The target is an Asp23/Gls24 family envelope stress response protein from Actinomycetota.

Target sequence: MADVVQGTVTIANDVLCDIAGFVALECYGVVGMASPSLRDGVAQLLSRDKLRKGVAVTNVDERKIQVGLYIVIEHGTNLAEVSRNLTDRVKYALTHDADVQVASVDVHVQGIKVRK

Starting binder sequence: SRVLAKKRVDLPNGRSVTFYLWEHDDELYLSAEPNQPPTAAEKNAAMAEYSDRMIEELKEIAANQ

Structure prediction before any mutation:
């Protein structure tokens, strides 16, 4: 099998996105996922059945991917530490649960939930 | 989702970012929209640097509307 069938790859990427999205929500300081673009300055928060829309997966090669995560964090958390922990957790999960190599994880903070 | 207030901040490098305070399901959120396509790092840096100040200023603006 030299090449992955396109349909099979598409299904696998959706699964990768779901894994990444659910893992991201488990991370301290992450309160949601959002779409990659703002609409009139507002982040488009994603429901749990659409978390994959906040994850961008690009194949670097047959078994190596780049991951973009579009998140909302809680105010008062250290963004750099949240991003580092999130990156580590998502890389670990994709590597072990989906048996893929993760070249990079790019974290995009689309919004901050304000404390009341 | 409802925008309550916004404010533009001019950055030293000639770029600018507009911060939005908005409401969704009775929760408040801050977002940042750069005037130019930034890297993820540039957008995240603006959020980290300015969020505390912007939240306070935008709450004040929203309260006066």
């Amino acid at each position: 099998m030299a090449d992955v069938v396109q349909g099979t790859v598409t299904i696998a990427n959706d699964v990768l996105c779901d894994i990444a999205g659910f893992v991201a929500l488990e991370c301290y300081g992450v309160v949601g996922m959002a779409s990659p673009s703002l609409r009139d300055g507002v982040a488009q928060l994603l429901s749990r059945d659409k978390l994959r829309k906040g994850v961008a997966v690009t194949n670097v090669d047959e078994r190596k991917i780049q991951v973009g995560l579009y998140i909302v964090i809680e105010h008062g958390t250290n963004l750099a530490e949240v991003s580092r922990n999130l990156t580590d957790r998502v890389k670990y999960a994709l590597t072990h649960d989906a048996d893929v190599q993760v070249a990079s994880v790019d974290v995009h903070v689309q919004g901050i939930k304000v404390r009341k | 989702s409802r925008v309550l207030a916004k404010k533009r901040v001019d950055l030293p490098n000639g770029r600018s970012v507009t911060f939005y305070l908005w409401e969704h399901d009775d929760e408040l959120y801050l977002s940042a929209e750069p005037n130019q396509p930034p890297t993820a790092a540039e957008k995240n840096a603006a959020m980290a640097e300015y969020s505390d100040r912007m939240i306070e200023e935008l709450k004040e603006i929203a309260a006066n509307q």

Every structure and binding outcome described here comes from a computed prediction, not a measurement.

## Candidate 1: The N-terminus

With the Ser1→Met mutation, binding is expected to decrease relative to the running best, here the starting design. Ser1, at the binder's free end, only grazes target Val42, whereas methionine rests against it. An added hydrophobic contact would ordinarily help, so the contacts do not explain the decline. Ser1 stays.

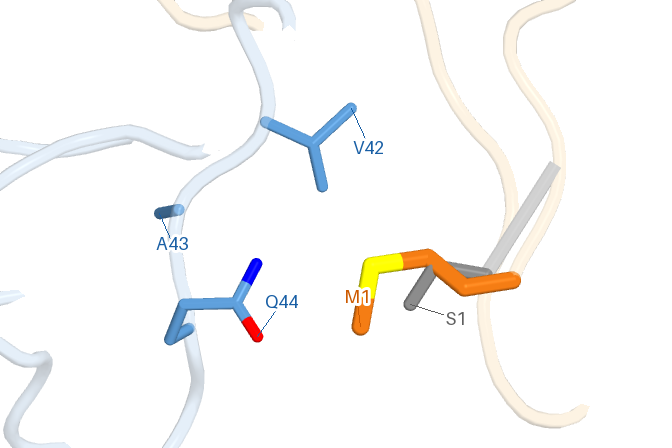
Ser1→Met beside target Val42, Ala43 and Gln44, with the old side chain in gray, the new one in orange and target residues in blue. Only one of the repeated predictions is pictured each time, with dashes for its possible hydrogen bonds; the text follows the consensus of the predictions, so the two can differ.

## Candidate 2: A leucine isomer

Leu30→Ile is predicted to bind more weakly than the running best. In the binder's third strand, either residue pairs its backbone with that of target Ile112 and packs against it. The unchanged contacts offer no explanation, although isoleucine branches closer to the backbone and may fit less comfortably. Leu30 is retained.

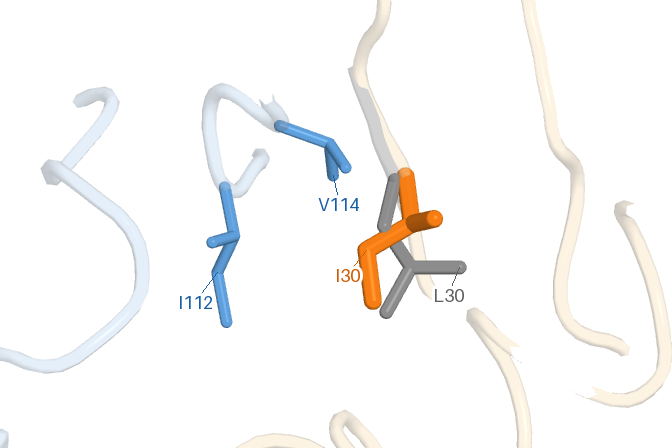
Leu30→Ile with target Ile112 and Val114.

## Candidate 3: Strand and helix

Introduce His24→Tyr/Met47→Ser and the prediction is essentially no shift in binding. In the second strand, tyrosine lies against target Leu45 as histidine does. In the helix, the short serine gives up methionine's contacts with target Gly111 and Ile112.

Other helix contacts, to target Val107, His108 and Gln110, also lapse, while the strands gain contacts with target Asp40, Gly41 and Lys116. These changes may offset one another. Neither mutation is kept.

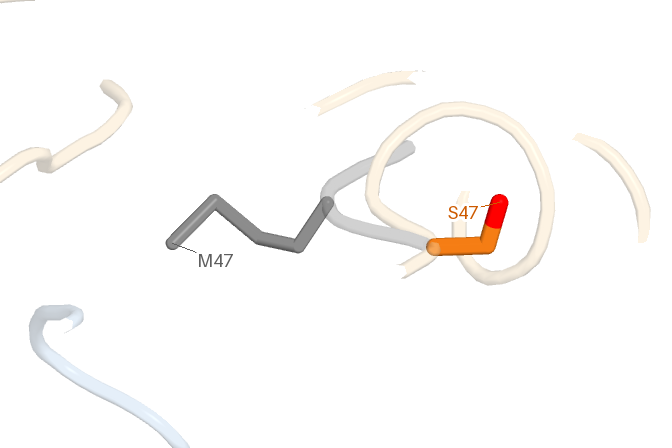
Met47→Ser, with the old binder laid onto the new pose and no target residue close enough to draw.

## Candidate 4: A hydroxyl at position 40

Ala40→Ser roughly matches the running best in predicted binding. Both small side chains, early in the binder's helix, sit against target His108. The added hydroxyl makes no hydrogen bond to the target, which may be why it changes so little. The starting design remains the running best.

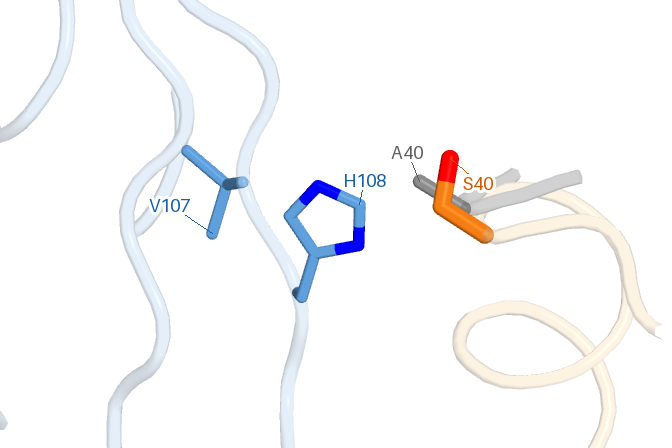
Ala40→Ser near target Val107 and His108.

## Candidate 5: Two amides

Once Glu27→Asn/Ala40→Gln is in place, binding is expected to fall below that of the running best. In the third strand, Asn27 still touches target Lys113 but lacks the charge for glutamate's salt bridge to target Lys116. In the helix, Gln40 keeps the contact with target His108 and reaches target Val107, hydrogen-bonding to its backbone. The lost charge pair might outweigh that gain, but the two effects cannot be separated. Both mutations are dropped.

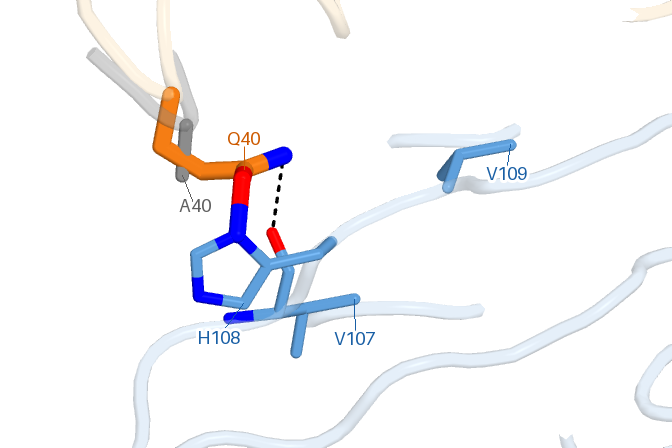
Ala40→Gln alongside target Val107, His108 and Val109.

## Candidate 6: Arginine at position 31

Against the running best, Ser31→Arg is modelled as weaker. Ser31, in the third strand, hydrogen-bonds to the backbone of target Gly41. Arginine trades that bond for packing against target Leu38 and Gly41, while binder Trp22 and His24 lose target Leu45 and binder Glu33 loses target Leu38. The long, charged side chain probably displaces this target loop. Ser31 stays.

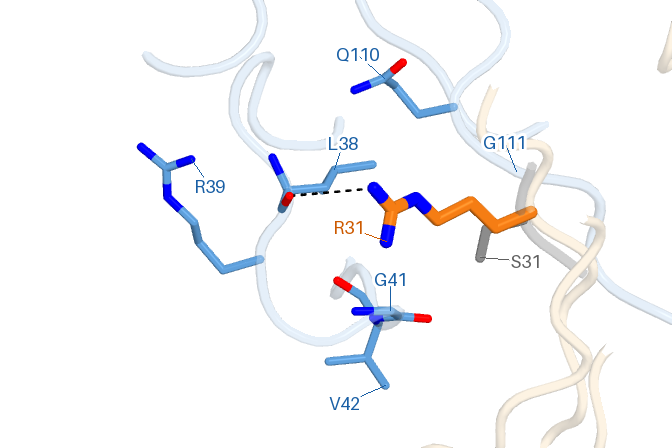
Ser31→Arg among target Leu38, Gly41, Val42 and Gln110.

## Candidate 7: Asparagine at position 31

Make the Ser31→Asn mutation and the result is a predicted decline in binding. Asparagine preserves the hydrogen bond to target Gly41, and the only contact lost lies elsewhere, between binder Ala48 and target Leu79. Keeping the bond is apparently not enough, and serine's small size may matter too. The running best is unchanged.

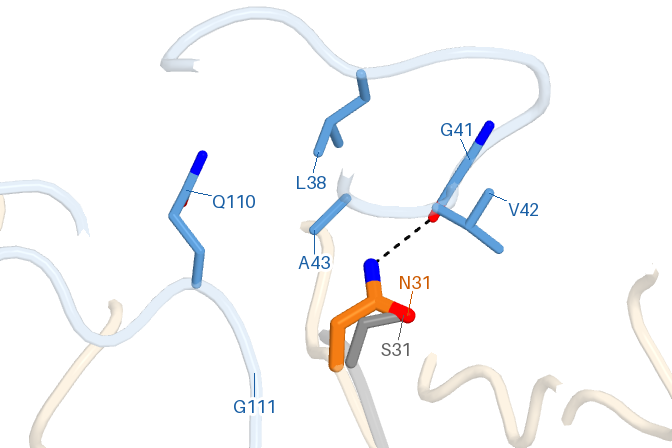
Ser31→Asn with target Leu38, Gly41, Ala43 and Gln110.

## Candidate 8: Two strand tyrosines

The pair Tyr20→His/Tyr29→Leu underperforms the running best in predicted binding. In the second strand, His20 keeps tyrosine's contact with target Gly41, adds a bond to its backbone and touches target Val42. In the third, Leu29 holds target Leu45 and Lys113 but no longer reaches Val72. Binder Ser31 also switches its bond from target Gly41 to Ala43.

Losing the broad ring at position 29 is a plausible cost, though neither mutation is tested alone. Both tyrosines remain.

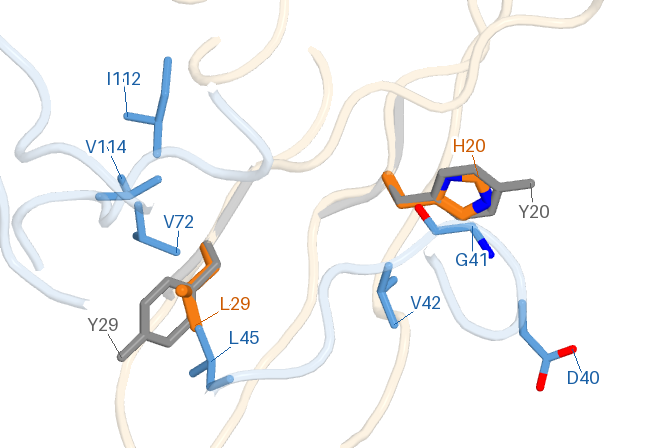
Tyr20→His/Tyr29→Leu with target Gly41, Val42, Leu45 and Val72.

## Candidate 9: A charge reversal and a ring

With Glu33→Arg/Asn44→Tyr, binding is expected to stay about level with the running best. Position 33, in the third strand, contacts target Leu38 with either charge. In the helix, Asn44 hydrogen-bonds to the backbone of target Val107 and Val109. Tyrosine instead bonds to the backbone of target Leu79 and lies against that residue and Ser83. One set of interactions may compensate for the other. Neither mutation is carried forward.

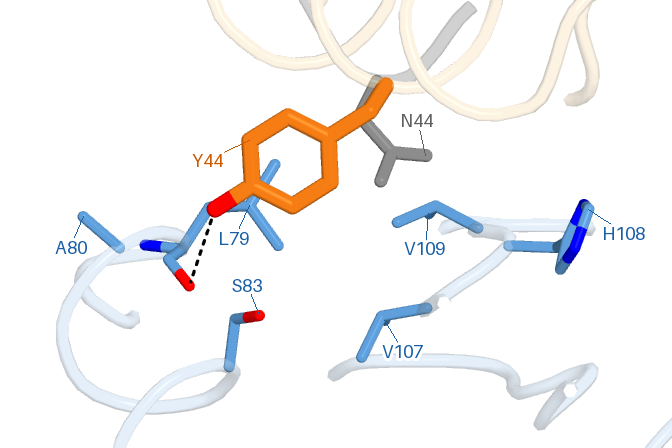
Asn44→Tyr near target Leu79, Ser83, Val107 and Val109.

## Candidate 10: Two aromatics on the helix

Compared with the running best, Ala40→Tyr/Asn44→Phe is predicted to bind more strongly. Where alanine meets only target His108, Tyr40 also lies against target Asp106 and hydrogen-bonds to it. Binder Phe44 cannot make asparagine's hydrogen bonds, but it keeps contact with target Leu79 and Val109 and adds Ser83. This comparison alone cannot assign the gain to either ring. The double mutant becomes the running best.

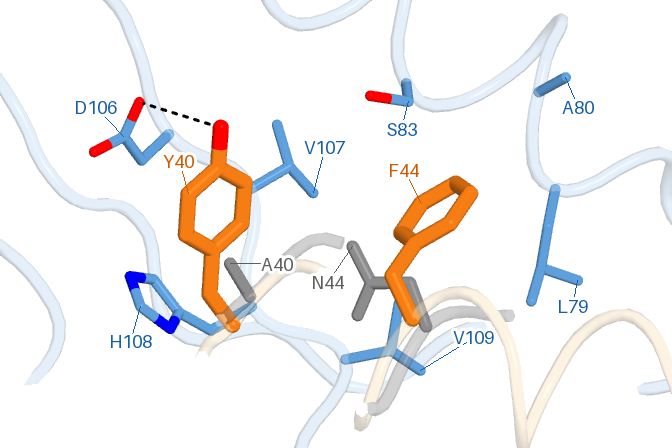
Ala40→Tyr/Asn44→Phe with target Leu79, Ser83, Asp106, His108 and Val109.

## Candidate 11: An amide at position 20

Introduce Tyr20→Asn and computed binding declines. Asparagine still touches target Gly41 and gains a hydrogen bond to its backbone, but binder Ser31 leaves that residue for the backbone of target Gln110. Histidine at position 20 accompanies a similar switch, suggesting that a smaller polar residue here competes with Ser31 for the same partner. Tyr20 is kept.

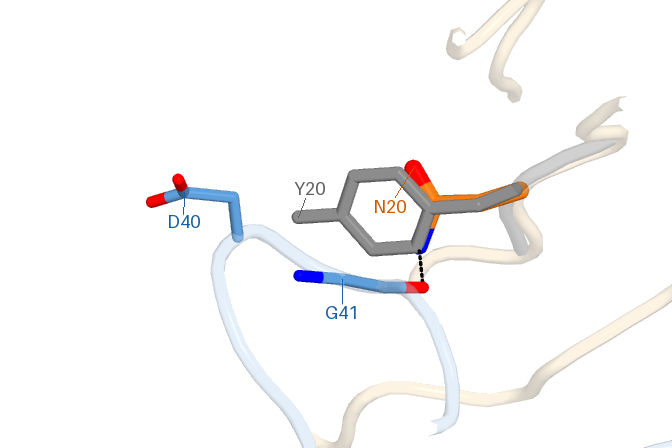
Tyr20→Asn beside target Asp40 and Gly41.

## Candidate 12: An amide at position 44

The reversion Phe44→Asn outperforms the running best in predicted binding. Asparagine gives up target Ser83 but restores the hydrogen bonds to the backbone of target Val107 and Val109, and binder Ala48 again meets target Leu79. An amide can both donate and accept hydrogen bonds, which likely suits this target strand better than a nonpolar ring does.

This new running best differs from the start only by Ala40→Tyr, so the predicted gain in candidate 10 can now be credited to the tyrosine.

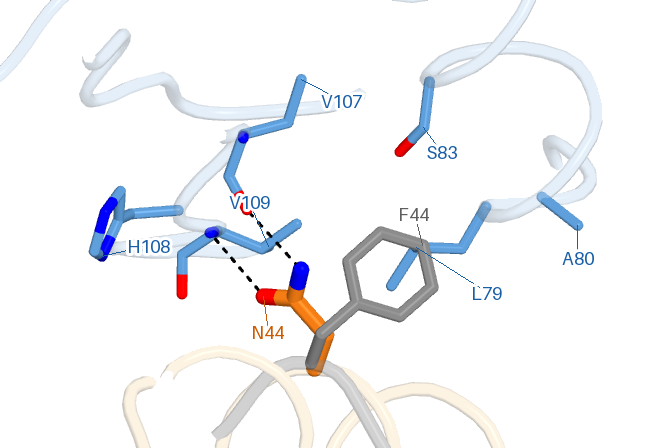
Phe44→Asn with target Leu79, Ser83, Val107 and Val109.

## Candidate 13: Glycine between the strands

Once Asp26→Gly is made, binding is expected to drop far below that of the running best. Asp26 lies in the loop joining the binder's second and third strands, where its backbone hydrogen-bonds to target Lys116. Glycine makes no lasting contact with the target. Since the bond involves the main chain, aspartate probably acts by holding the loop in a suitable shape. Asp26 stays.

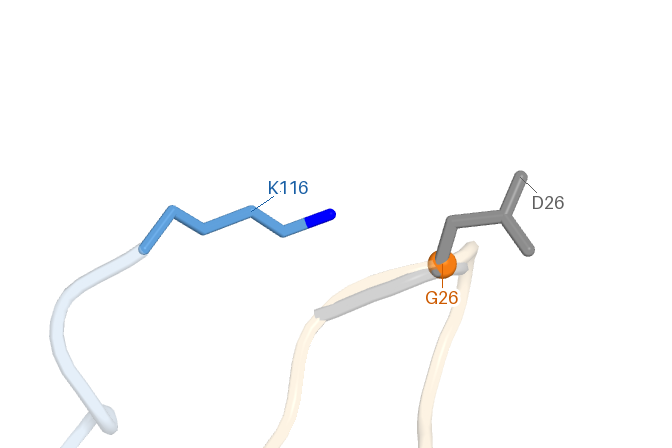
Asp26→Gly beside target Lys116.

## Candidate 14: Loop and third strand

Relative to the running best, Asp26→Gln/Ala32→Ile is modelled as much weaker. Gln26, like glycine, loses the bond to target Lys116. In the third strand, Ala32 only brushes target Leu38, and the bulkier isoleucine adds merely glancing contacts with target Val109 and Gln110. Binder His24 and Leu30 also stop packing against target Leu45 and Ile112, respectively. The result fits a need for aspartate in the loop, but Ile32 may contribute. Neither mutation is kept.

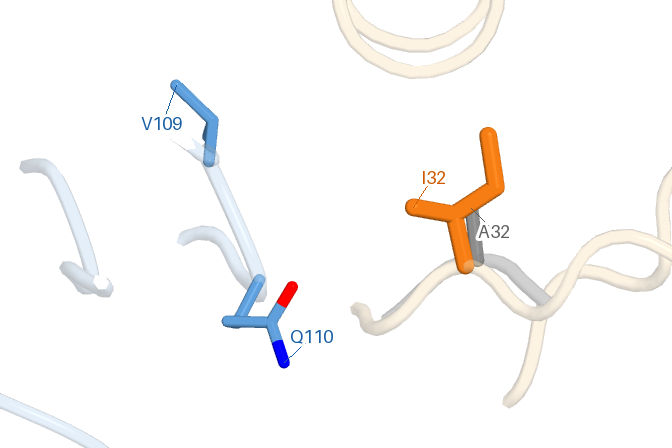
Ala32→Ile near target Val109 and Gln110.

## Candidate 15: Lysine at position 31

Introduce Ser31→Lys and a large decline in binding is predicted. Lysine forfeits the bond to target Gly41 and only skims target Gln110. In the neighboring strand, binder Tyr20 loses target Gly41, and binder Trp22 and His24 lose target Leu45. As with arginine, a long cationic side chain seems to pry the target loop from the binder's aromatic residues. Ser31 is retained.

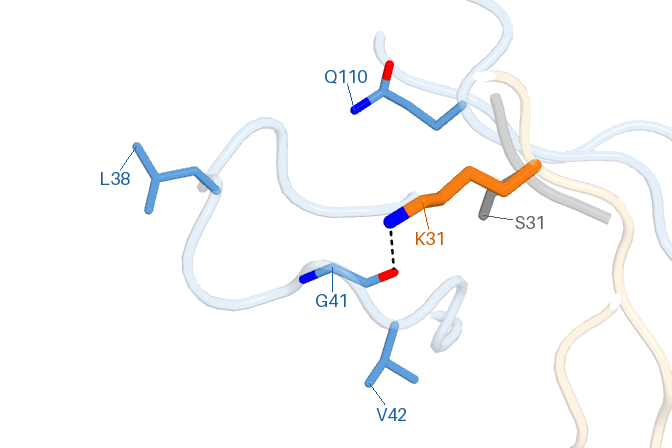
Ser31→Lys among target Leu38, Gly41, Val42 and Gln110.

## Candidate 16: Terminus and helix

The pair Ser1→Asn/Asn44→Glu falls far short of the running best in predicted binding. At the terminus, Asn1 settles against target Val42 and bonds to the backbone of target Ala43. In the helix, Glu44 loses the bonds to target Val107 and Val109 and makes only marginal contacts. A carboxylate cannot donate hydrogen bonds as an amide does, making Glu44 the likelier cause, although it is not tested alone. Both mutations are dropped.

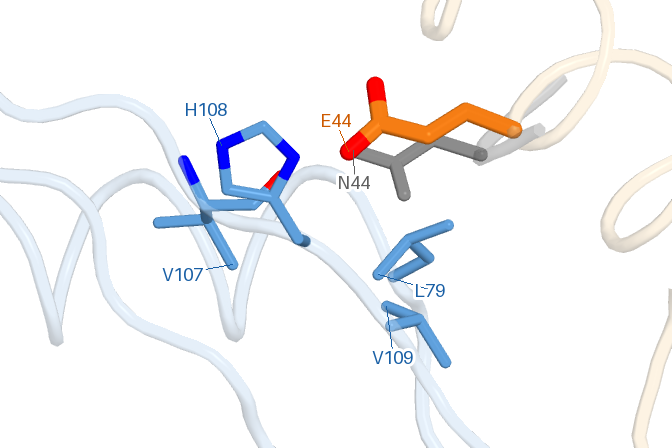
Asn44→Glu with target Leu79, Val107, His108 and Val109.

## Candidate 17: The loop before the helix

With Pro38→Ala, binding is expected to increase relative to the running best. Neither residue makes a persistent contact with the target, so the contacts do not explain the gain. Removing proline's backbone constraint may let the adjoining helix settle more favorably. The mutation is kept.

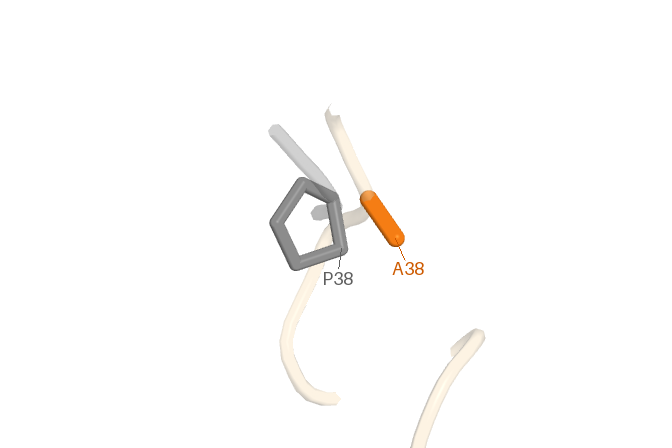
Pro38→Ala, with no target residue close enough to draw.

## What the target wants from a binder

The best design overall is candidate 17, which carries Pro38→Ala/Ala40→Tyr. It is predicted to bind far better than the start, and its interface is modelled with confidence.

Final binder sequence: SRVLAKKRVDLPNGRSVTFYLWEHDDELYLSAEPNQPATYAEKNAAMAEYSDRMIEELKEIAANQ

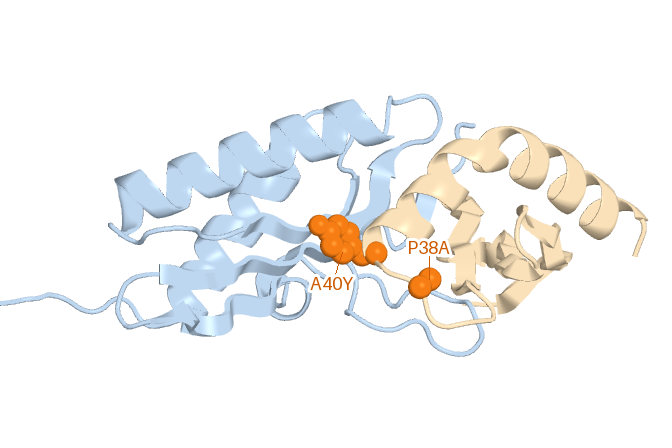
The whole final complex, with the target in pale blue, the binder in pale orange and the Pro38→Ala/Ala40→Tyr side chains as orange spheres.

The predictions favor a binder that pairs a strand with the target and supports it with a helix. Binder Leu28 and Leu30 supply the backbone pairing to target Val114 and Ile112, with leucine preferred to isoleucine at position 30, and binder Asp26 extends the bonding to target Lys116. The binder's aromatic Tyr20, Trp22, His24 and Tyr29 cradle the target loop from Gly41 to Leu45, while a small serine at binder position 31 bonds to that loop's backbone.

On the helix, the predictions favor tyrosine at position 40, long enough to lie along target His108 and bond to Asp106, and asparagine at position 44, for the backbone of target Val107 and Val109. Alanine is preferred to proline at binder position 38, despite having no lasting target contact.

The changes to avoid are larger residues at binder position 31, replacement of Asp26, smaller polar residues at position 20 and, probably, a negative charge at position 44. Several candidates gain a hydrogen bond yet are predicted to bind more weakly, so each new contact must be weighed against those it displaces.